# Designing a minibinder for a tRNA-binding domain

The target is the tRNA-binding domain of the phenylalanine--tRNA ligase beta subunit from Bordetella parapertussis.

Target sequence: APPFTGVVVARIVDIAPHPDADKLRVCQVDDGSGALLQIVCGAPNAAAGLTVPLARVGAELPGGMKIGVAKMRGVQSSGMLCSARELGLSQDHAGLLELPAALRPGTDIR

Starting binder: GVEELRRRLEGMTQAERIRLLQRELERIGALPPEERAAALRELFTAFPGLISLEEAAHAIVPALGEDVPEFMDVLFDVYDSQ

Here is the predicted structure of the unmutated complex.
Amino acid sequence: APPFTGVVVARIVDIAPHPDADKLRVCQVDDGSGALLQIVCGAPNAAAGLTVPLARVGAELPGGMKIGVAKMRGVQSSGMLCSARELGLSQDHAGLLELPAALRPGTDIR
Amino acid sequence: GVEELRRRLEGMTQAERIRLLQRELERIGALPPEERAAALRELFTAFPGLISLEEAAHAIVPALGEDVPEFMDVLFDVYDSQ
């Protein structure tokens, strides 16, 4: 079985503090679909312009975890931005896995 | 206890940690409502550094098959206190 499905290249377009959670940020993310997705993220390296893996709603991650829409302290998150550990690629969890900026949003990561 | 659970989690792959989390969420969801918050708090206290807040938050609905705000509230309370 593949280690994960439903994970694509994405770019953080905008980032703002979460109104009710000091450790979280609210990202607007371009996944190549033509519309921005709102994603809540606690990773310290999250920043506008960063190219990162996005597990879309419907993605399946290691351990059989299925990604859906979640509400995090009142803010909807429509997917998950991933570290290498969350994708099962390594033990690295210092922050989001940073991808080469030349990759196009929407490209399947596998 | 919590310390023993943390030691177990430290020895696991992320896939194993997520599978354990899902099973524990299902078990706790079957408890009487008055017992759930304490059981969740005990479970979630072992997680910081091993399972991200986002991973735990996204695991709740699929594990239980429904939106359970109580589980989400306890999760954020625990992670905020760490």
């Amino acid at each position: 079985a593949p280690p994960f499905t439903g994970v694509v290249v994405a770019r953080i377009v905008d980032i703002a503090p979460h109104p009710d959670a000091d450790k979280l940020r609210v990202c607007q993310v371009d996944d190549g679909s033509g519309a921005l997705l709102q994603i809540v993220c606690g990773a310290p390296n999250a920043a506008a312009g960063l190219t990162v893996p996005l597990a879309r709603v419907g993605a399946e991650l290691p351990g059989g975890m299925k990604i859906g829409v979640a509400k995090m302290r009142g803010v909807q998150s429509s997917g998950m931005l991933c570290s290498a550990r969350e994708l099962g690629l390594s033990q690295d969890h210092a922050g989001l896995l940073e991808l080469p900026a030349a990759l196009r949003p929407g490209t399947d990561i596998r | 206890g919590v310390e023993e659970l943390r030691r177990r989690l430290e020895g696991m792959t992320q896939a194993e940690r997520i599978r354990l989390l899902q099973r524990e969420l299902e078990r706790i969801g079957a408890l009487p409502p008055e017992e759930r918050a304490a059981a969740l708090r005990e479970l979630f206290t072992a997680f910081p550094g091993l399972i991200s807040l986002e991973e735990a938050a996204h695991a709740i609905v699929p594990a239980l098959g429904e939106d359970v705000p109580e589980f989400m509230d306890v999760l954020f309370d625990v992670y905020d206190s760490q």

All structures and changes in binding described here are computed predictions, not laboratory measurements.

## 1. Q22->M

Binder Q22, on helix 2, only grazes target G63, G64 and M65. Replacing it with methionine is expected to help. The new side chain rests against target M65, and a flexible, nonpolar partner probably suits that methionine better than a polar amide does. This variant becomes the parent, the design on which further mutations are made and judged.

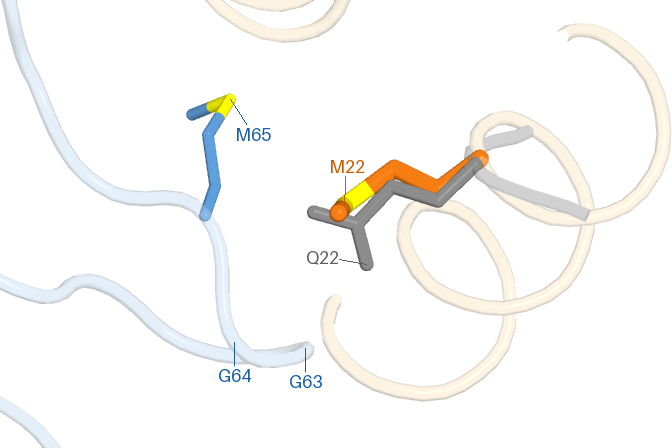
Q22->M beside target G63, G64 and M65, with the old side chain gray, the new one orange and target residues blue. Dashes in these pictures mark polar contacts in a single prediction; only those that persist from model to model count as bonds in the text.

## 2. R17->H

Binder R17, also on helix 2, holds its positive charge near that of target R85. Histidine here is expected to hurt greatly, and the parent stays. H17 hydrogen-bonds to target R85, but the backbone of binder G49 switches its bond from that arginine to target H93. Disturbing this loop contact may cost more than relieving the repulsion gains.

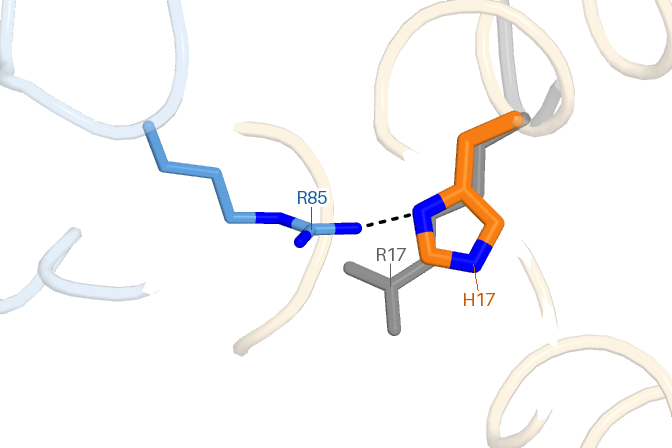
R17->H next to target R85.

## 3. M22->R, V61->I, L75->A

Binder M22 lies against target M65, while V61 on helix 4 and L75 on helix 5 have no steady target contact. Together the mutations are expected to hurt badly and are dropped. R22 hydrogen-bonds to the backbone of target G63 and G64, I61 reaches target A70, and A75 remains out of contact. Binder H58 and F76 lose target M72 and L24, respectively. Lost nonpolar packing may be responsible, though no mutation can be singled out.

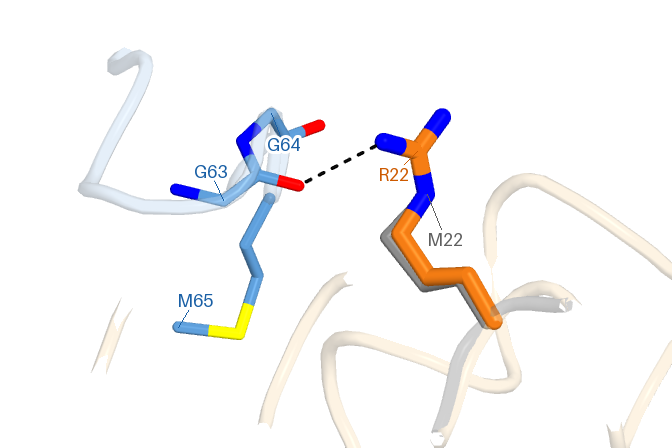
M22->R with target G63, G64 and M65.

## 4. M72->A, F76->E, D80->W

On helix 5, binder M72 brushes target K71, F76 covers target L24, M72 and R73, and D80 forms a salt bridge with target R73. This variant is expected to hurt severely, so the parent stands. A72 has no steady contact, E76 pairs with target R73, and W80 leans on target A21 and D22. Plausibly, the relocated salt bridge cannot repay uncovering the target's leucine and methionine.

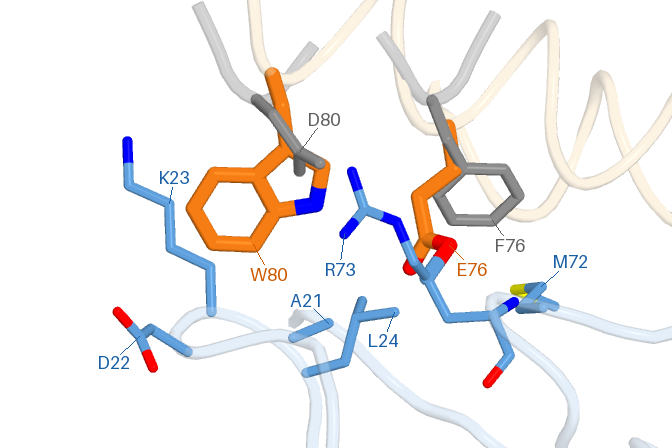
F76->E and D80->W among target A21 to L24, M72 and R73.

## 5. P62->A, F76->I, D80->E

Binder P62, on helix 4, touches target K66. F76 covers target L24, M72 and R73, and D80 pairs with that arginine. The combination is expected to help, and all three mutations join M22 in the new parent.

A62 now meets target M65, as does binder H58, while I76 keeps target M72 and R73. E80 hydrogen-bonds to the backbone of target D22 and K23, despite the aspartate's like charge. Removing proline may relax the helix, and glutamate's extra carbon may help it reach the target loop, but their separate contributions are unknown.

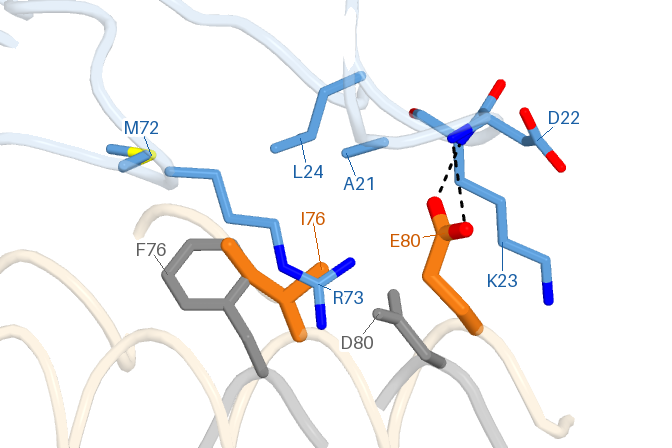
D80->E and F76->I among target A21 to L24, M72 and R73.

## 6. G49->Y, I51->D, V61->Y

In the binder loop, G49 bonds through its backbone to target R85, which I51 skims. V61 now sits against target G68, V69 and A70. These changes are expected to hurt a great deal and are discarded. Y49 keeps the backbone bond, but neighboring L50 loses its own to target R85. D51 approaches the like-charged target E86, and Y61 bonds to the backbone of target K71. Repulsion and the loss of glycine's flexibility could both unsettle the loop.

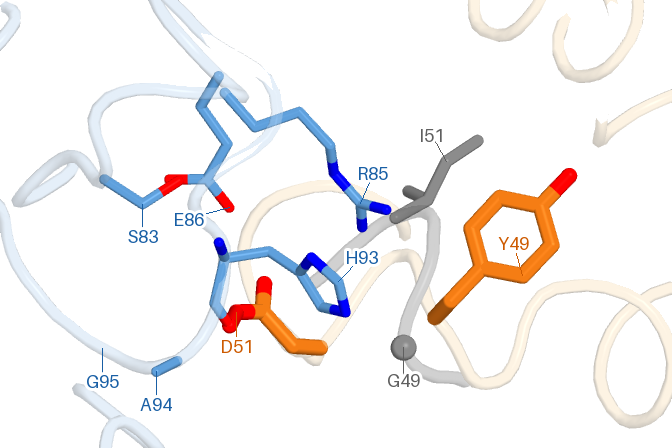
I51->D and G49->Y near target R85, E86 and H93, with the old binder laid onto the new pose.

## 7. A15->Q, R17->E, I76->E

Binder A15 touches target P62, R17 lies near target R85, and I76 contacts target M72 and R73. The set is expected to hurt heavily and is not kept. Q15 extends to target G63, while E17 and E76 form salt bridges with target R85 and R73, respectively. However, binder G49 and D73 lose their bonds to those same arginines. The new pairs seem to displace existing interactions instead of adding to them.

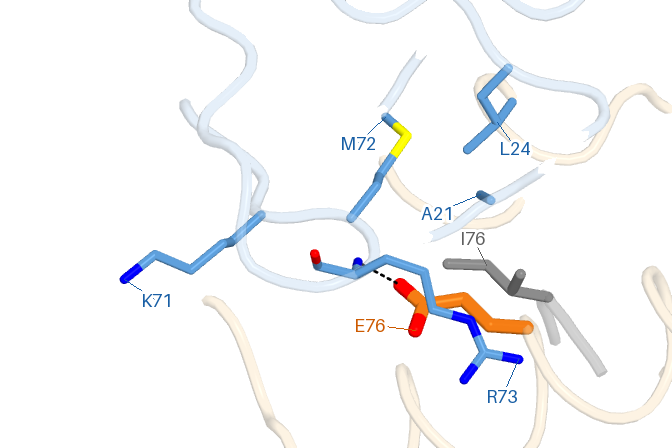
I76->E near target L24, M72 and R73.

## 8. E55->S

Binder E55, on helix 4, presses against another acid, target E86. Serine is expected to make little difference, and the parent keeps glutamate. S55 hydrogen-bonds to target E86, so the apparent repulsion was perhaps mild, or its relief is offset by lost packing.

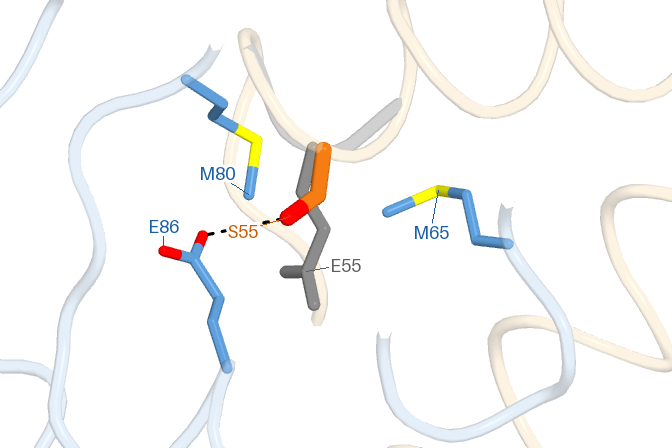
E55->S with target M65, M80 and E86.

## 9. E54->H, M72->F, E80->K

Binder E54 bonds to the backbone of target G42 and touches target M80. Binder M72 grazes target A70 to M72, and E80 holds the backbone of target D22 and K23. Mutating all three is expected to hurt sharply, leaving the parent in place. H54 keeps the old contacts and adds target A43 and E86, and F72 meets target M72, which binder I76 loses. K80 gives up the backbone bonds, possibly because lysine cannot accept hydrogen bonds, however suitable its charge looks beside target D22.

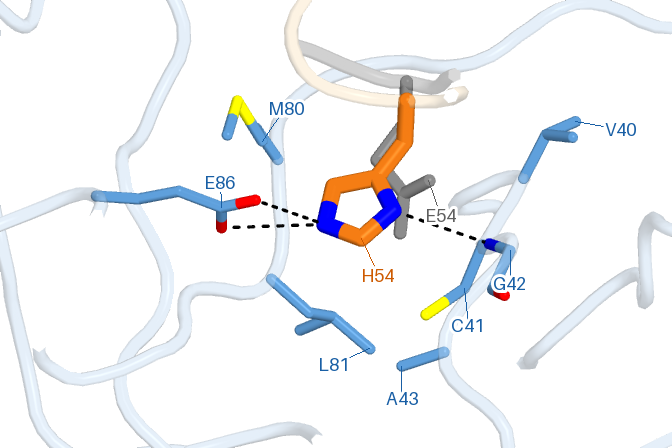
E54->H near target G42, A43, M80 and E86.

## 10. H58->Q

Binder H58, on helix 4, nestles among target M65, I67 and M80 and bonds to the backbone of target G79. Glutamine is expected neither to help nor to hurt, so histidine stays. Q58 retains those nonpolar neighbors and bonds to the backbone of target G68 instead. Similar size and polarity probably let it do the same job.

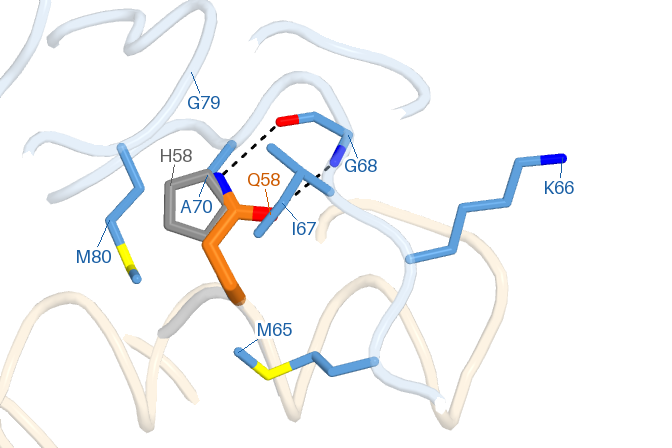
H58->Q among target M65, I67, G68, G79 and M80.

## 11. V61->L, A62->D, E80->D

Binder V61 lies along target G68 to A70, A62 touches target M65, and E80 bonds to the backbone of target D22 and K23. The variant is expected to hurt and is set aside. L61 keeps the same neighbors, D62 trades target M65 for a bond to the backbone of target K66, and D80 makes only glancing contact. Either the new charge at 62 or the loosened hold at 80 might contribute.

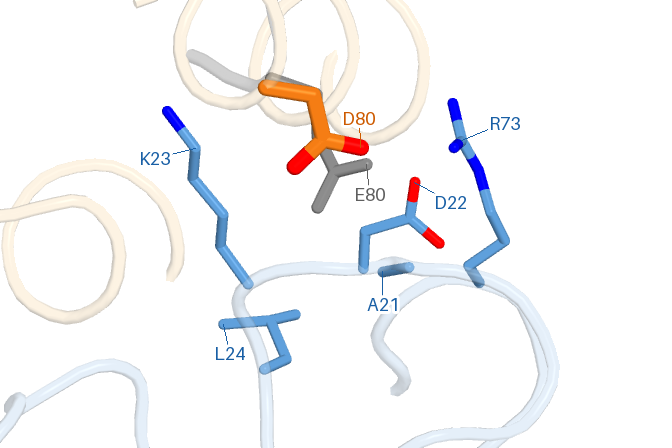
E80->D beside target A21 to L24 and R73.

## 12. M22->R, E54->Q, E80->D

Binder M22 contacts target M65, E54 engages target G42 and M80, and E80 holds target D22 and K23. Predicted binding is about the same with these mutations, and the parent is retained. R22 has no steady contact, Q54 reproduces the glutamate's interactions, and D80 this time keeps the backbone bonds. This suggests that 54 needs no charge, aspartate can serve at 80, and M22 is dispensable here, although opposing effects could cancel.

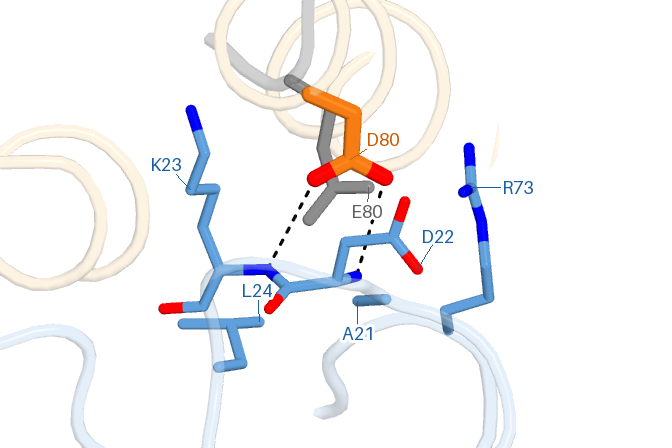
E80->D in this variant, with target A21 to L24 and R73.

## 13. D77->L

Binder D77, on helix 5, forms a salt bridge with target R73. Little change is expected from leucine, which is not adopted. L77 hardly reaches the arginine, and binder D73 also lets go of it. Binder E80 picks up a salt bridge there, which may compensate.

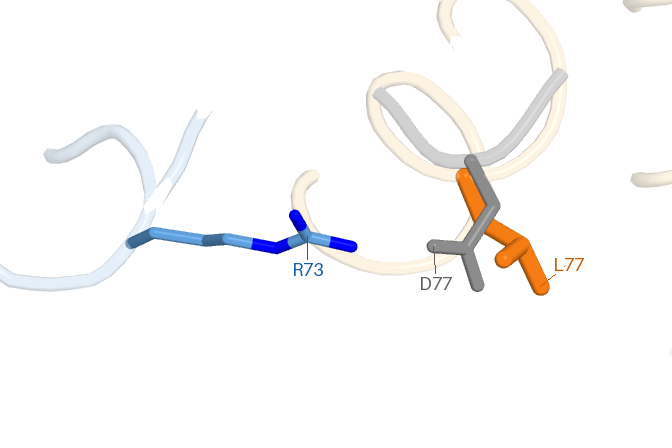
D77->L next to target R73.

## 14. R17->W

In the parent, binder R17 still lies close to target R85. Tryptophan is expected to hurt greatly, so arginine remains. W17 lies against target R85, but binder G49 loses its backbone bond to that residue, and A62 leaves target M65. The same bond vanishes in the variants with histidine or glutamate at 17, making its loss a likely common cause.

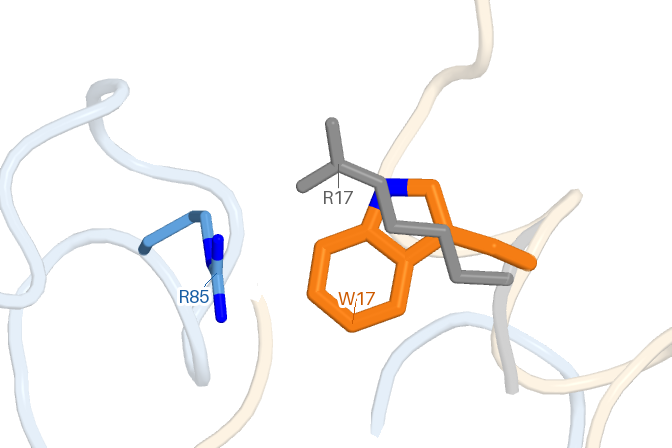
R17->W next to target R85.

## 15. A15->Y, L50->E, A62->W

Binder A15 and A62 touch target P62 and M65, respectively, and the L50 backbone bonds to target R85. These replacements are expected to hurt and are not carried forward. Y15 shifts to target G63, E50 adds a salt bridge with target R85, and W62 spreads over target G64 to K66. Binder H58 loses its packing with target M65 and G79, perhaps crowded by the tryptophan, but the contacts give no clear explanation.

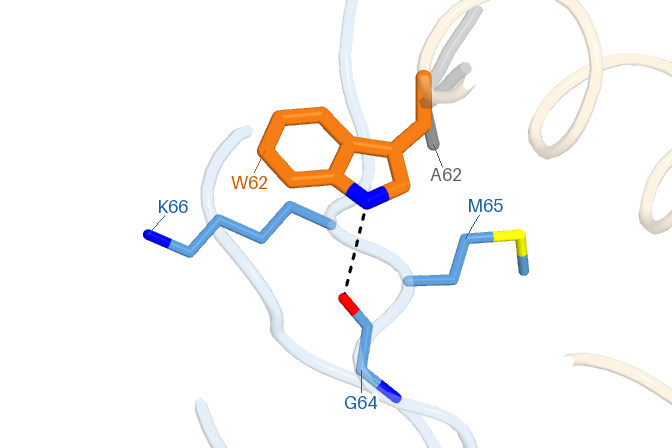
A62->W with target G64, M65 and K66.

## 16. R17->K, E54->K, Y79->Q

Binder R17 neighbors target R85, E54 engages target G42 and M80, and Y79 makes a backbone hydrogen bond to target K23. The trio is expected to hurt severely, and the parent is unchanged. The prediction cannot place this binder reliably, so there are no new contacts from which to infer a cause.

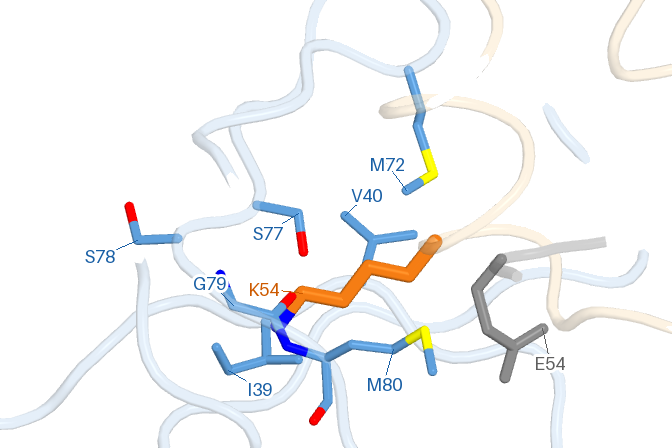
E54->K near target V40, M72 and M80, with the variant laid onto the parent's pose.

## What the target wants from a binder

The best design is variant 5, carrying Q22->M, P62->A, F76->I and D80->E. It is predicted to bind far better than the start, with a confidently modelled interface.

Final binder: GVEELRRRLEGMTQAERIRLLMRELERIGALPPEERAAALRELFTAFPGLISLEEAAHAIVAALGEDVPEFMDVLIDVYESQ

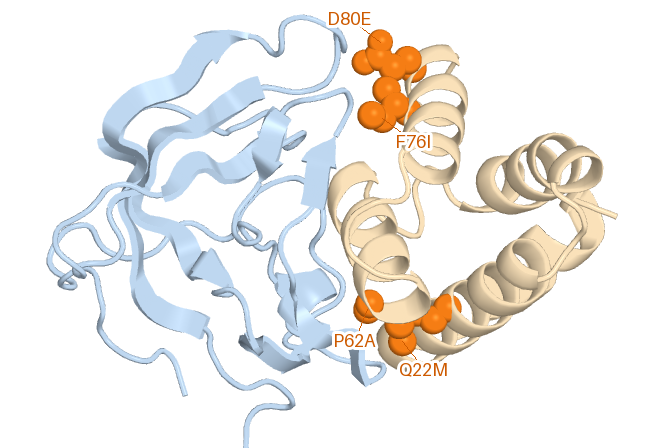
The final complex, with the target pale blue, the binder pale orange and side chains that differ from the start as orange spheres.

The predictions favor modest nonpolar side chains against the target's methionines: binder M22 and A62 alongside I18 at target M65, and binder I76 at target M72. Only M22 shows a predicted benefit in isolation.

They also favor polar groups that reach the target's backbone. That means glutamate or glutamine at binder 54 for target G42, histidine or glutamine at binder 58 for target G79 or G68, and an acid at binder 80 for target D22 and K23, with glutamate apparently more dependable. Binder R17, G49 and L50 are best kept, preserving the loop's backbone bonds to target R85. Binder 55 tolerates serine, and 77 tolerates leucine.

The predictions disfavor replacing binder R17. With less certainty, since these mutations come in groups, they also disfavor acids at binder 51, 62 or 76, lysine at 80, and extra bulk at 15, 61 or 62. On this surface, a new salt bridge is not expected to help when it costs existing packing or backbone bonds.